# Side-chain changes at the interface of a minibinder and an AraC/XylS-type domain

## The starting interface

The starting design was a 68-residue minibinder that laid its second and third helices, and the loop between them, against an HTH araC/xylS-type domain-containing protein from Ktedonobacterales.

Target sequence: MVGWHPSPSIEGADQPCTFTRLFHQTTGESPHQFVLRQRIEHAQRLLKESDLPLISIALESGFASQSHLTQVFKRYLGLTPRIYRQAHSI

Starting binder sequence: MSRLARRLRRRARRALDEVDRRAPSRRRARALRRQVERFVRELLSWEGSFRPAEIFALFDIFVRKLLQ

Predicted starting complex, target first:
């Protein structure tokens, strides 16, 4: 990797902690992957079942912002929360 | 002890009872109990990183997979 190397300021991210290692060994995924998936599933339910604004859905689902929800949602589902709602709302 | 810690330990007691019922041997039961107890300690150290509901979901899936 040209010009890049891990920095000491990310030691926690590079070092396996007992919790992260044990969870991954047992379940096959990281705790963060599991939690983000749960948050996206919760957001999907709110998008289908409510008229809540996207910012409220983001915060209620545990995302720091509407932008954060949108970035993660697109990564997991391939479309934005707004488009998802249009396609799935009742 | 925090409210989260009390609730998680209550869940853990139920899981340990299930370990005792389902383990094929005393040696295996001891190993599973140690893993559950270790996971509880580590999960509580992450209390500020996840919401309480997420802590419980992490615990529940860990136990489910552990006992498969």
């Amino acid at each position: 990797m040209v010009g890049w190397h891990p920095s000491p300021s990310i030691e926690g991210a590079d070092q396996p902690c007992t919790f992260t290692r044990l969870f991954h060994q047992t379940t096959g995924e990281s705790p963060h992957q599991f939690v983000l998936r749960q948050r996206i599933e919760h957001a999907q339910r709110l998008l289908k079942e409510s008229d809540l604004p996207l910012i409220s859905i983001a915060l209620e689902s545990g995302f720091a912002s509407q932008s954060h929800l949108t970035q993660v949602f697109k990564r997991y589902l391939g479309l934005t929360p707004r488009i998802y709602r249009q396609a799935h709302s009742i | 002890m925090s409210r989260l810690a009390r609730r998680l330990r209550r869940r853990a007691r139920r899981a340990l009872d299930e370990v005792d019922r389902r383990a094929p041997s005393r040696r295996r039961a001891r190993a599973l109990r140690r893993q559950v107890e270790r996971f509880v300690r580590e999960l509580l150290s992450w209390e500020g990183s996840f919401r309480p509901a997420e802590i419980f979901a992490l615990f529940d899936i860990f136990v489910r997979k552990l006992l498969q």

All structures and effects on binding were computed, not measured, and each outcome reflects how a modelled interface was judged.

On binder helix 2, F39, E42, L43 and W46 gathered around target F19, while R38 lay against target T18 and L22. In the loop, binder F50 touched target P31, H32 and V35, and binder R51 hydrogen-bonded to the backbone of target E60 and S61. On helix 3, binder E54 formed a salt bridge with target R39. Binder A57, L58, I61 and F62 covered a hydrophobic patch around target F23 and F34, and binder K65 and L66 reached target T26.

## The threonine edge and the helix 2 face

Step 1 changed K to R at position 65, and predicted binding against the starting design was a tie. Near the end of helix 3, arginine rested on target T26 and T27 as lysine had, suggesting that either long, basic side chain suited this edge. The starting design remained the current lead.

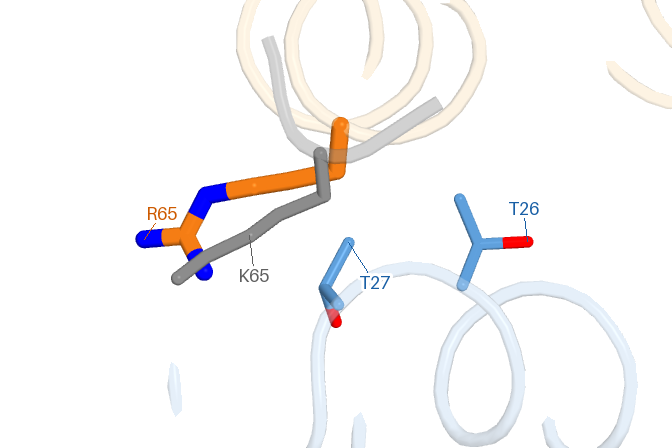
K to R at position 65 beside target T26 and T27, with the old side chain in gray, the new one in orange and target residues in blue. The close-ups each come from a single predicted structure, whose polar contacts are dashed; some don't hold up in repeat predictions, and the text doesn't count them.

In step 2, F to A at position 39 gave a variant whose predicted affinity rose above that of the current lead. The phenylalanine on helix 2 had touched target F19, L22 and F23, whereas alanine reached only F19. Binder F62 gained target F19 and binder W46 gained target P31, although contacts with target T18, T26 and T27 were lost at the edges. Removing the ring may have let neighbouring side chains settle more closely onto the hydrophobic surface. The mutation was carried forward.

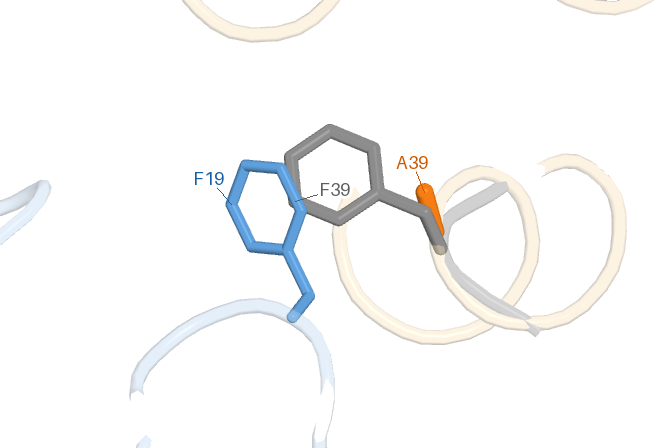
F to A at position 39 beside target F19, with the old binder laid onto the new pose.

Step 3 combined R to M at position 38 with E to I at position 42, and the computed binding outcome relative to the current lead was a wash. Methionine kept target T18 and added F19. Isoleucine stayed on target F19 and reached Q15 and P16, but gave up the glutamate's contact with target C17 and its hydrogen bond to the F19 backbone. New nonpolar packing along helix 2 may have offset the lost bond. Neither mutation was kept.

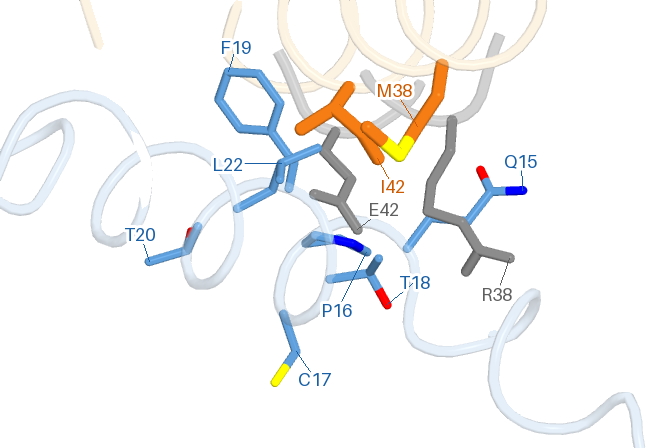
R to M at position 38 and E to I at position 42, with target Q15 through T20 and L22.

## The connecting loop and its flanking helices

For step 4, there was reason to expect that S to Y at position 49 made binding neither stronger nor weaker. The loop serine had only grazed target R39, and the tyrosine hydrogen-bonded to that residue through its own backbone. The ring itself apparently added little, and serine was retained.

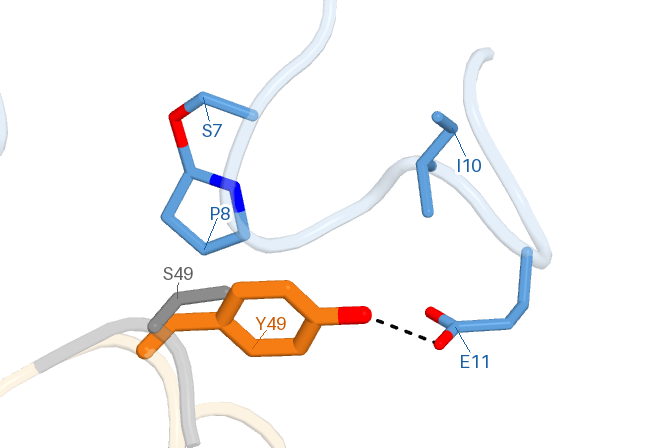
S to Y at position 49, with target S7, P8, I10 and E11.

Step 5 set Q to A at position 35 and F to Y at position 50 against the current lead, and the advantage in predicted binding went to the variant. Position 35, on helix 2, only brushed target L22 before and after. In the loop, phenylalanine had lain against target P8, H32 and V35, while tyrosine kept V35 and hydrogen-bonded to H32. Binder R38 also gained target F19 and a hydrogen bond to the backbone of target C17, and binder F62 regained target T26. A ring bearing a hydroxyl plausibly suited a site shared by valine and histidine, but neither mutation was tested alone. Both entered the current lead.

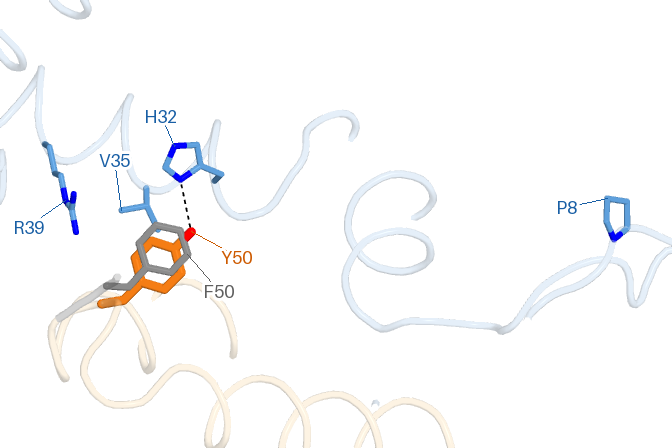
F to Y at position 50, with target P8, H32, V35 and R39.

With E to P at position 54 in step 6, modelled affinity sank far below that of the current lead. The glutamate, early in helix 3, had rested on target V35 and paired with target R39. Proline formed no salt bridge and scarcely reached V35. The hydrogen bonds from binder Y50 to target H32 and from binder R51 to target E60 also disappeared. Losing the charge, perhaps together with proline's constraint on the backbone, seemed to unsettle the adjacent loop. The mutation was discarded.

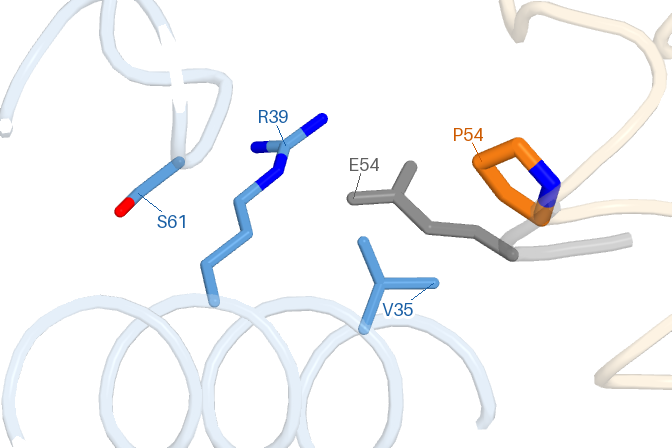
E to P at position 54, with target V35, R39 and S61.

Step 7 paired A to V at position 39 with L to V at position 43, and the predicted binding outcome was a large loss relative to the current lead. Binder V39 still touched target F19, but the shorter V43 no longer held any steady contact, and binder R38 also left F19. Poorer coverage of that ring and valine's low preference for helices could both have contributed. The two mutations were not separated, and neither was kept.

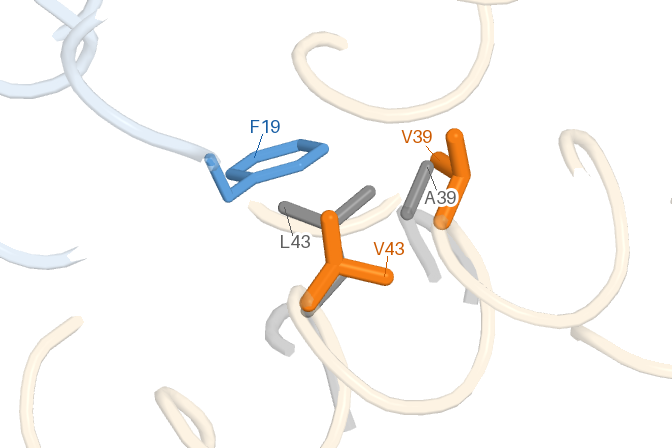
A to V at position 39 and L to V at position 43, beside target F19.

## The aromatic patch and its borders

In step 8, F to M at position 62 was expected to make binding neither stronger nor weaker. On helix 3, methionine preserved the contacts with target F19, L22 and F23 but not T26. Binder L58 gained target F19 and binder E42 hydrogen-bonded to its backbone, while binder R38 left it. A flexible hydrophobic chain seemed able to stand in for the ring. The current lead was unchanged.

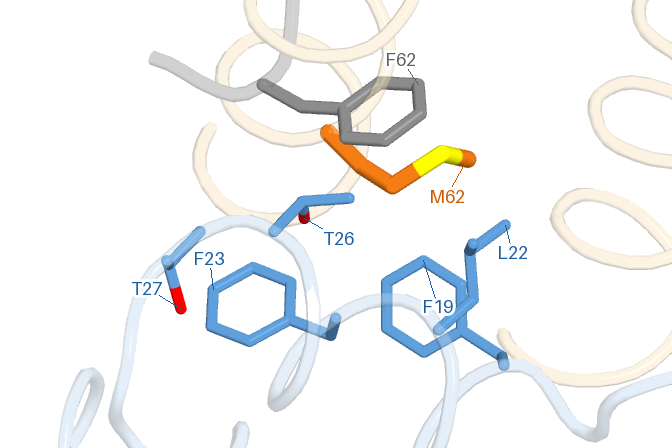
F to M at position 62, with target F19, L22, F23, T26 and T27.

Step 9 compared F to L at position 62 with the current lead, and predicted binding came out even. Leucine reached the same target residues as phenylalanine, although the pose shifted. Binder L58 gained target F19, while binder R38 lost it and binder K65 lost target T27. Aromaticity again appeared unnecessary here, but the current lead kept F62.

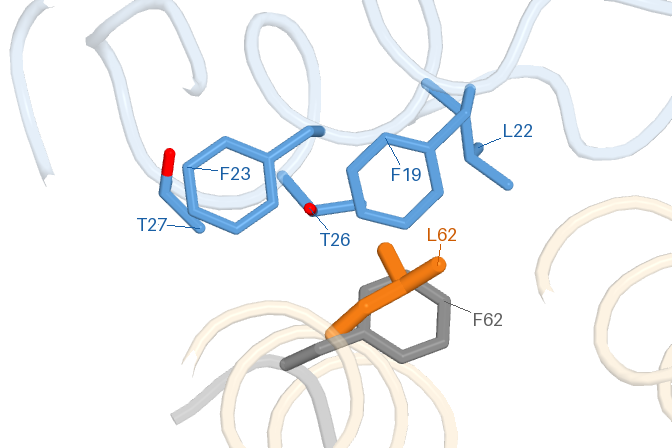
F to L at position 62, with target F19, L22, F23, T26 and T27.

Step 10 introduced L to R at position 58 and I to Q at position 61, and predicted affinity fell far below that of the current lead. Binder L58 had sat among target F23, P31, F34 and V35, with binder I61 alongside on F23 and F34. The variant could not be placed reliably on the target, so its contacts were unknown. Putting a charge into the middle of this hydrophobic patch was a likely cause, though the glutamine may have contributed. Both mutations were dropped.

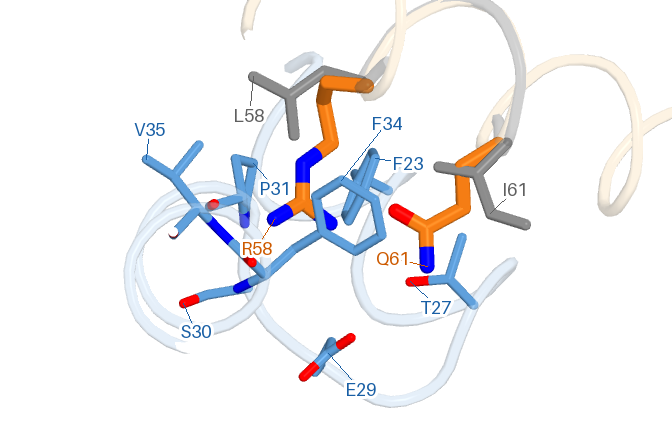
L to R at position 58 and I to Q at position 61, laid onto the earlier design's pose near target F23, P31, F34 and V35.

For R to N at position 51 with I to M at position 61, in step 11, the computed binding outcome was neither a gain nor a loss. Asparagine made no steady contact, giving up the loop's hydrogen bonds to the backbone of target E60 and S61. It also removed a positive charge close to target R39, and these effects may have cancelled. Methionine kept target F34 but lost F23. The pair was not adopted.

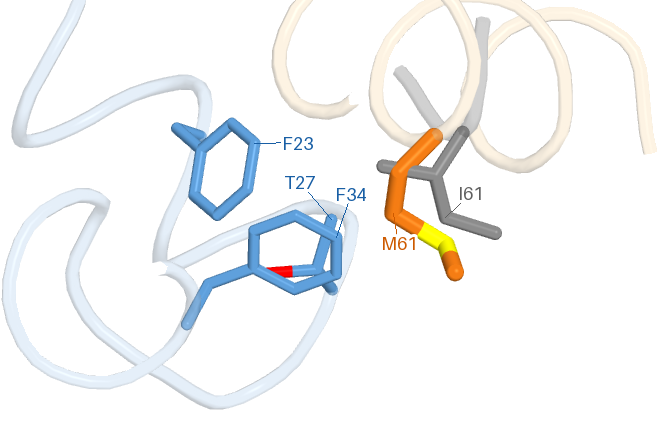
I to M at position 61, with target F23, T27 and F34.

In step 12, there was reason to expect that R to K at position 38 left binding strength unchanged. Lysine reproduced both the hydrogen bond to the backbone of target C17 and the contact with target F19, consistent with either long, basic residue serving on this part of helix 2. Arginine stayed.

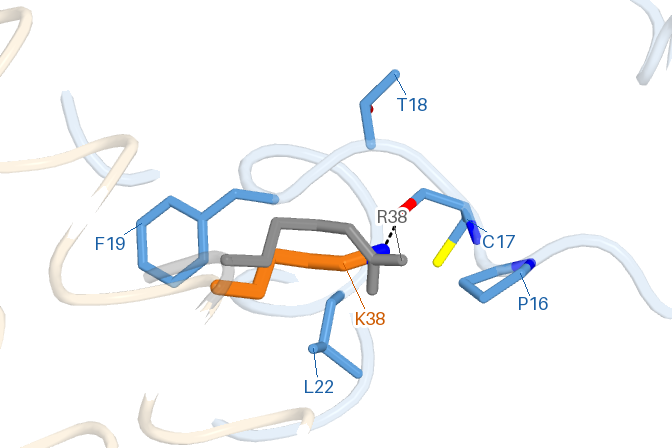
R to K at position 38, with target P16, C17, T18, F19 and L22.

Step 13 matched F to W at position 62 against the current lead, and the result was a tie in predicted binding. Tryptophan covered target F19, L22 and F23 but lost T26. Binder E42 gained a hydrogen bond to the backbone of target F19 as binder R38 lost touch with that residue. The site appeared to accept a larger ring without rewarding it, and the mutation was not kept.

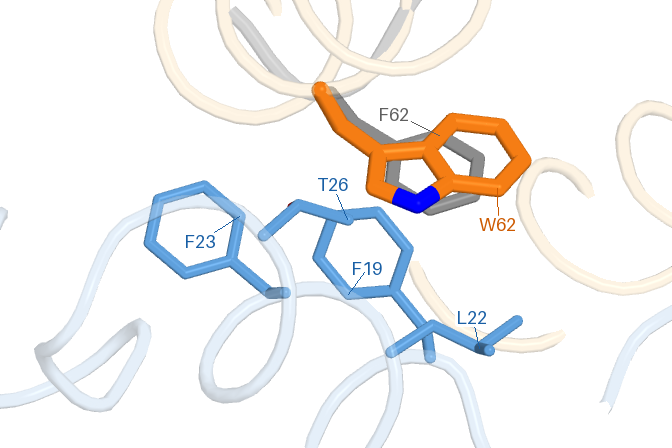
F to W at position 62 near target F19, L22, F23 and T26, with the old binder laid onto the new pose.

The step 14 variant carried A to K at position 35 and L to Y at position 43, and its modelled affinity dropped far below that of the current lead. Lysine lost alanine's marginal contact with target L22, while tyrosine still touched target F19. Beyond helix 2, binder Y50 lost its hydrogen bond to target H32. A bulkier, more polar residue at 43 may have disturbed the fit, but the contacts did not establish which mutation was responsible. Neither was retained.

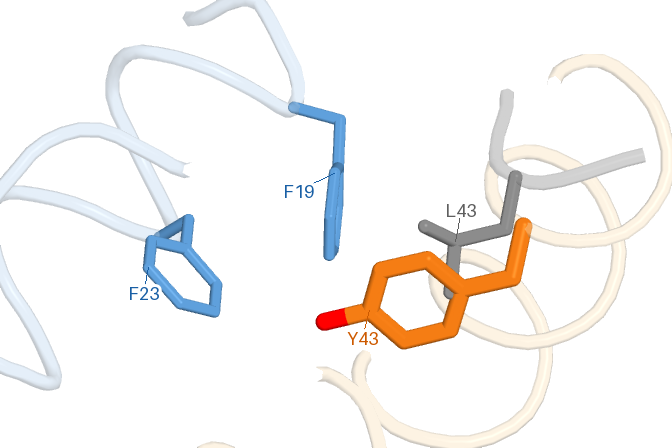
L to Y at position 43, with target F19 and F23.

In step 15, the predicted binding outcome for A to I at position 35 was a wash. Isoleucine turned a glancing contact with target L22 into real packing, while binder R38 lost target F19. Extra hydrophobic surface at this border seemed to offer no net benefit, and the current lead kept alanine.

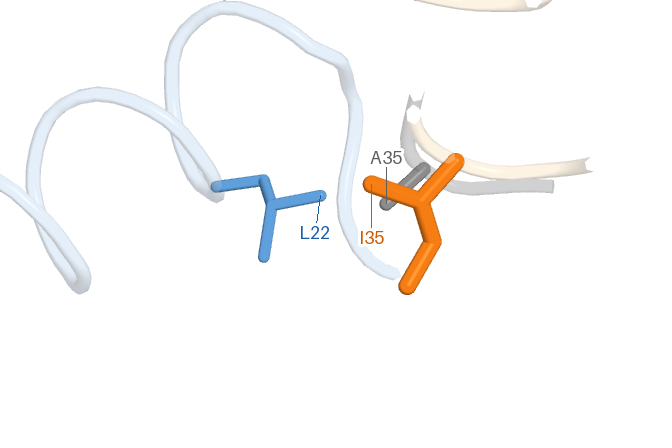
A to I at position 35, beside target L22.

## The surface around target F34 and V35

In step 16, A to Y at position 57 was expected to make binding weaker. Tyrosine lay against target F34 as alanine had. Farther along helix 3, however, binder F62 lost target T26 and binder K65 lost target T27. On helix 2, R38 left target F19, although E42 gained a hydrogen bond to target T20. The large ring may have nudged helix 3 away from its best fit. The mutation was rejected.

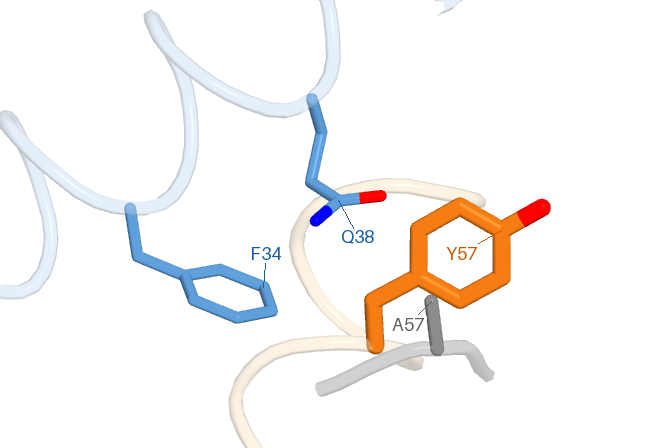
A to Y at position 57, with target F34 and Q38.

Step 17 tested L to I at position 58 and I to H at position 61 against the current lead, and predicted binding favored the variant. Isoleucine kept target F23, P31, F34 and V35 and extended to F19. Histidine stayed on target F34 and exchanged F23 for T27. The pair may have worked by keeping the centre hydrophobic while placing a polar ring beside the threonine edge, though neither mutation could be credited alone. The variant became the current lead.

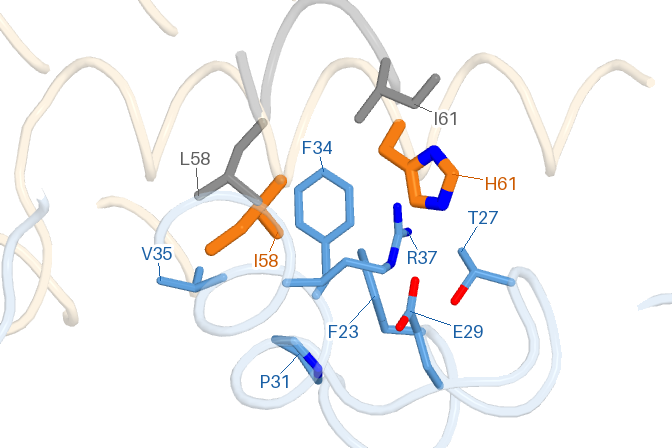
L to I at position 58 and I to H at position 61, with target residues including F23, T27, P31, F34 and V35.

In step 18, E to K at position 42 and E to L at position 54 gave a predicted affinity far below that of the current lead. Lysine still touched target F19. Leucine kept target V35 and added Q38, but could not form the salt bridge with target R39. Binder Y50 lost its hydrogen bond to target H32, and binder I58 lost target P31. The resemblance to step 6 pointed to the missing glutamate at 54, although charge reversal at 42 could not be excluded. Neither mutation was kept.

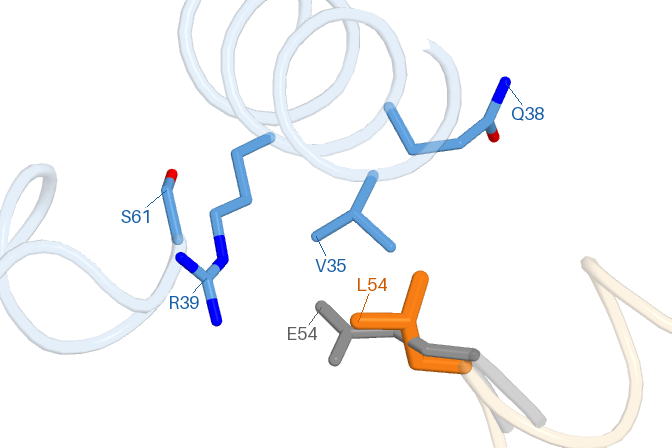
E to L at position 54, with target V35, Q38, R39 and S61.

## The resulting interface

The best design overall came from step 17. It carried Q to A at position 35, F to A at position 39, F to Y at position 50, L to I at position 58 and I to H at position 61. Its predicted binding was far better than that of the starting design, and its interface was modelled with confidence.

Final binder sequence: MSRLARRLRRRARRALDEVDRRAPSRRRARALRRAVERAVRELLSWEGSYRPAEIFAIFDHFVRKLLQ

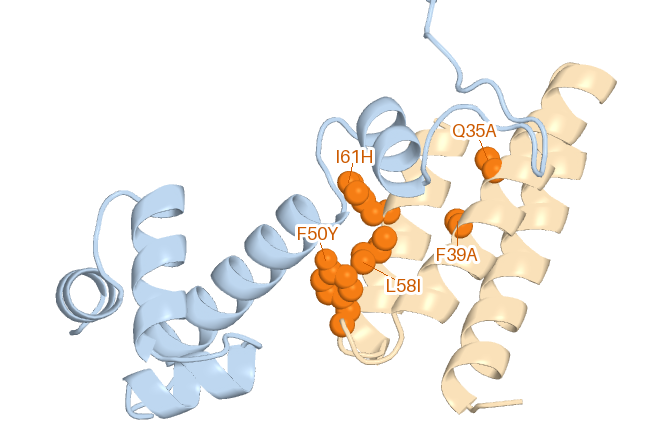
The whole final complex, with the target in pale blue, the binder in pale orange and side chains that differ from the start as orange spheres.

The predictions favored a binder that covered target F19, F23 and F34 with well-fitted hydrophobic side chains. On helix 3, this meant an aliphatic residue at 58, best as isoleucine paired with histidine at 61, and a sizeable hydrophobic residue at 62, where F, M, L and W fared alike. On helix 2, leucine at 43 and the never-varied W46 lay against target F19. Alanine did better than the aromatic residue compared with it at both 39 and 57.

Beside that patch, the predictions favored glutamate at 54 to pair with target R39 and tyrosine at 50 to hydrogen-bond with target H32, a bond that disappeared in several of the large predicted losses. Binder positions 35, 38, 49, 51 and 65 each tolerated some change. The changes to avoid, several of them seen only in paired mutations, were removal of the acid at 54, charged or polar residues at 58 and 61 together, valine or tyrosine at 43, and bulky rings at 39 or 57.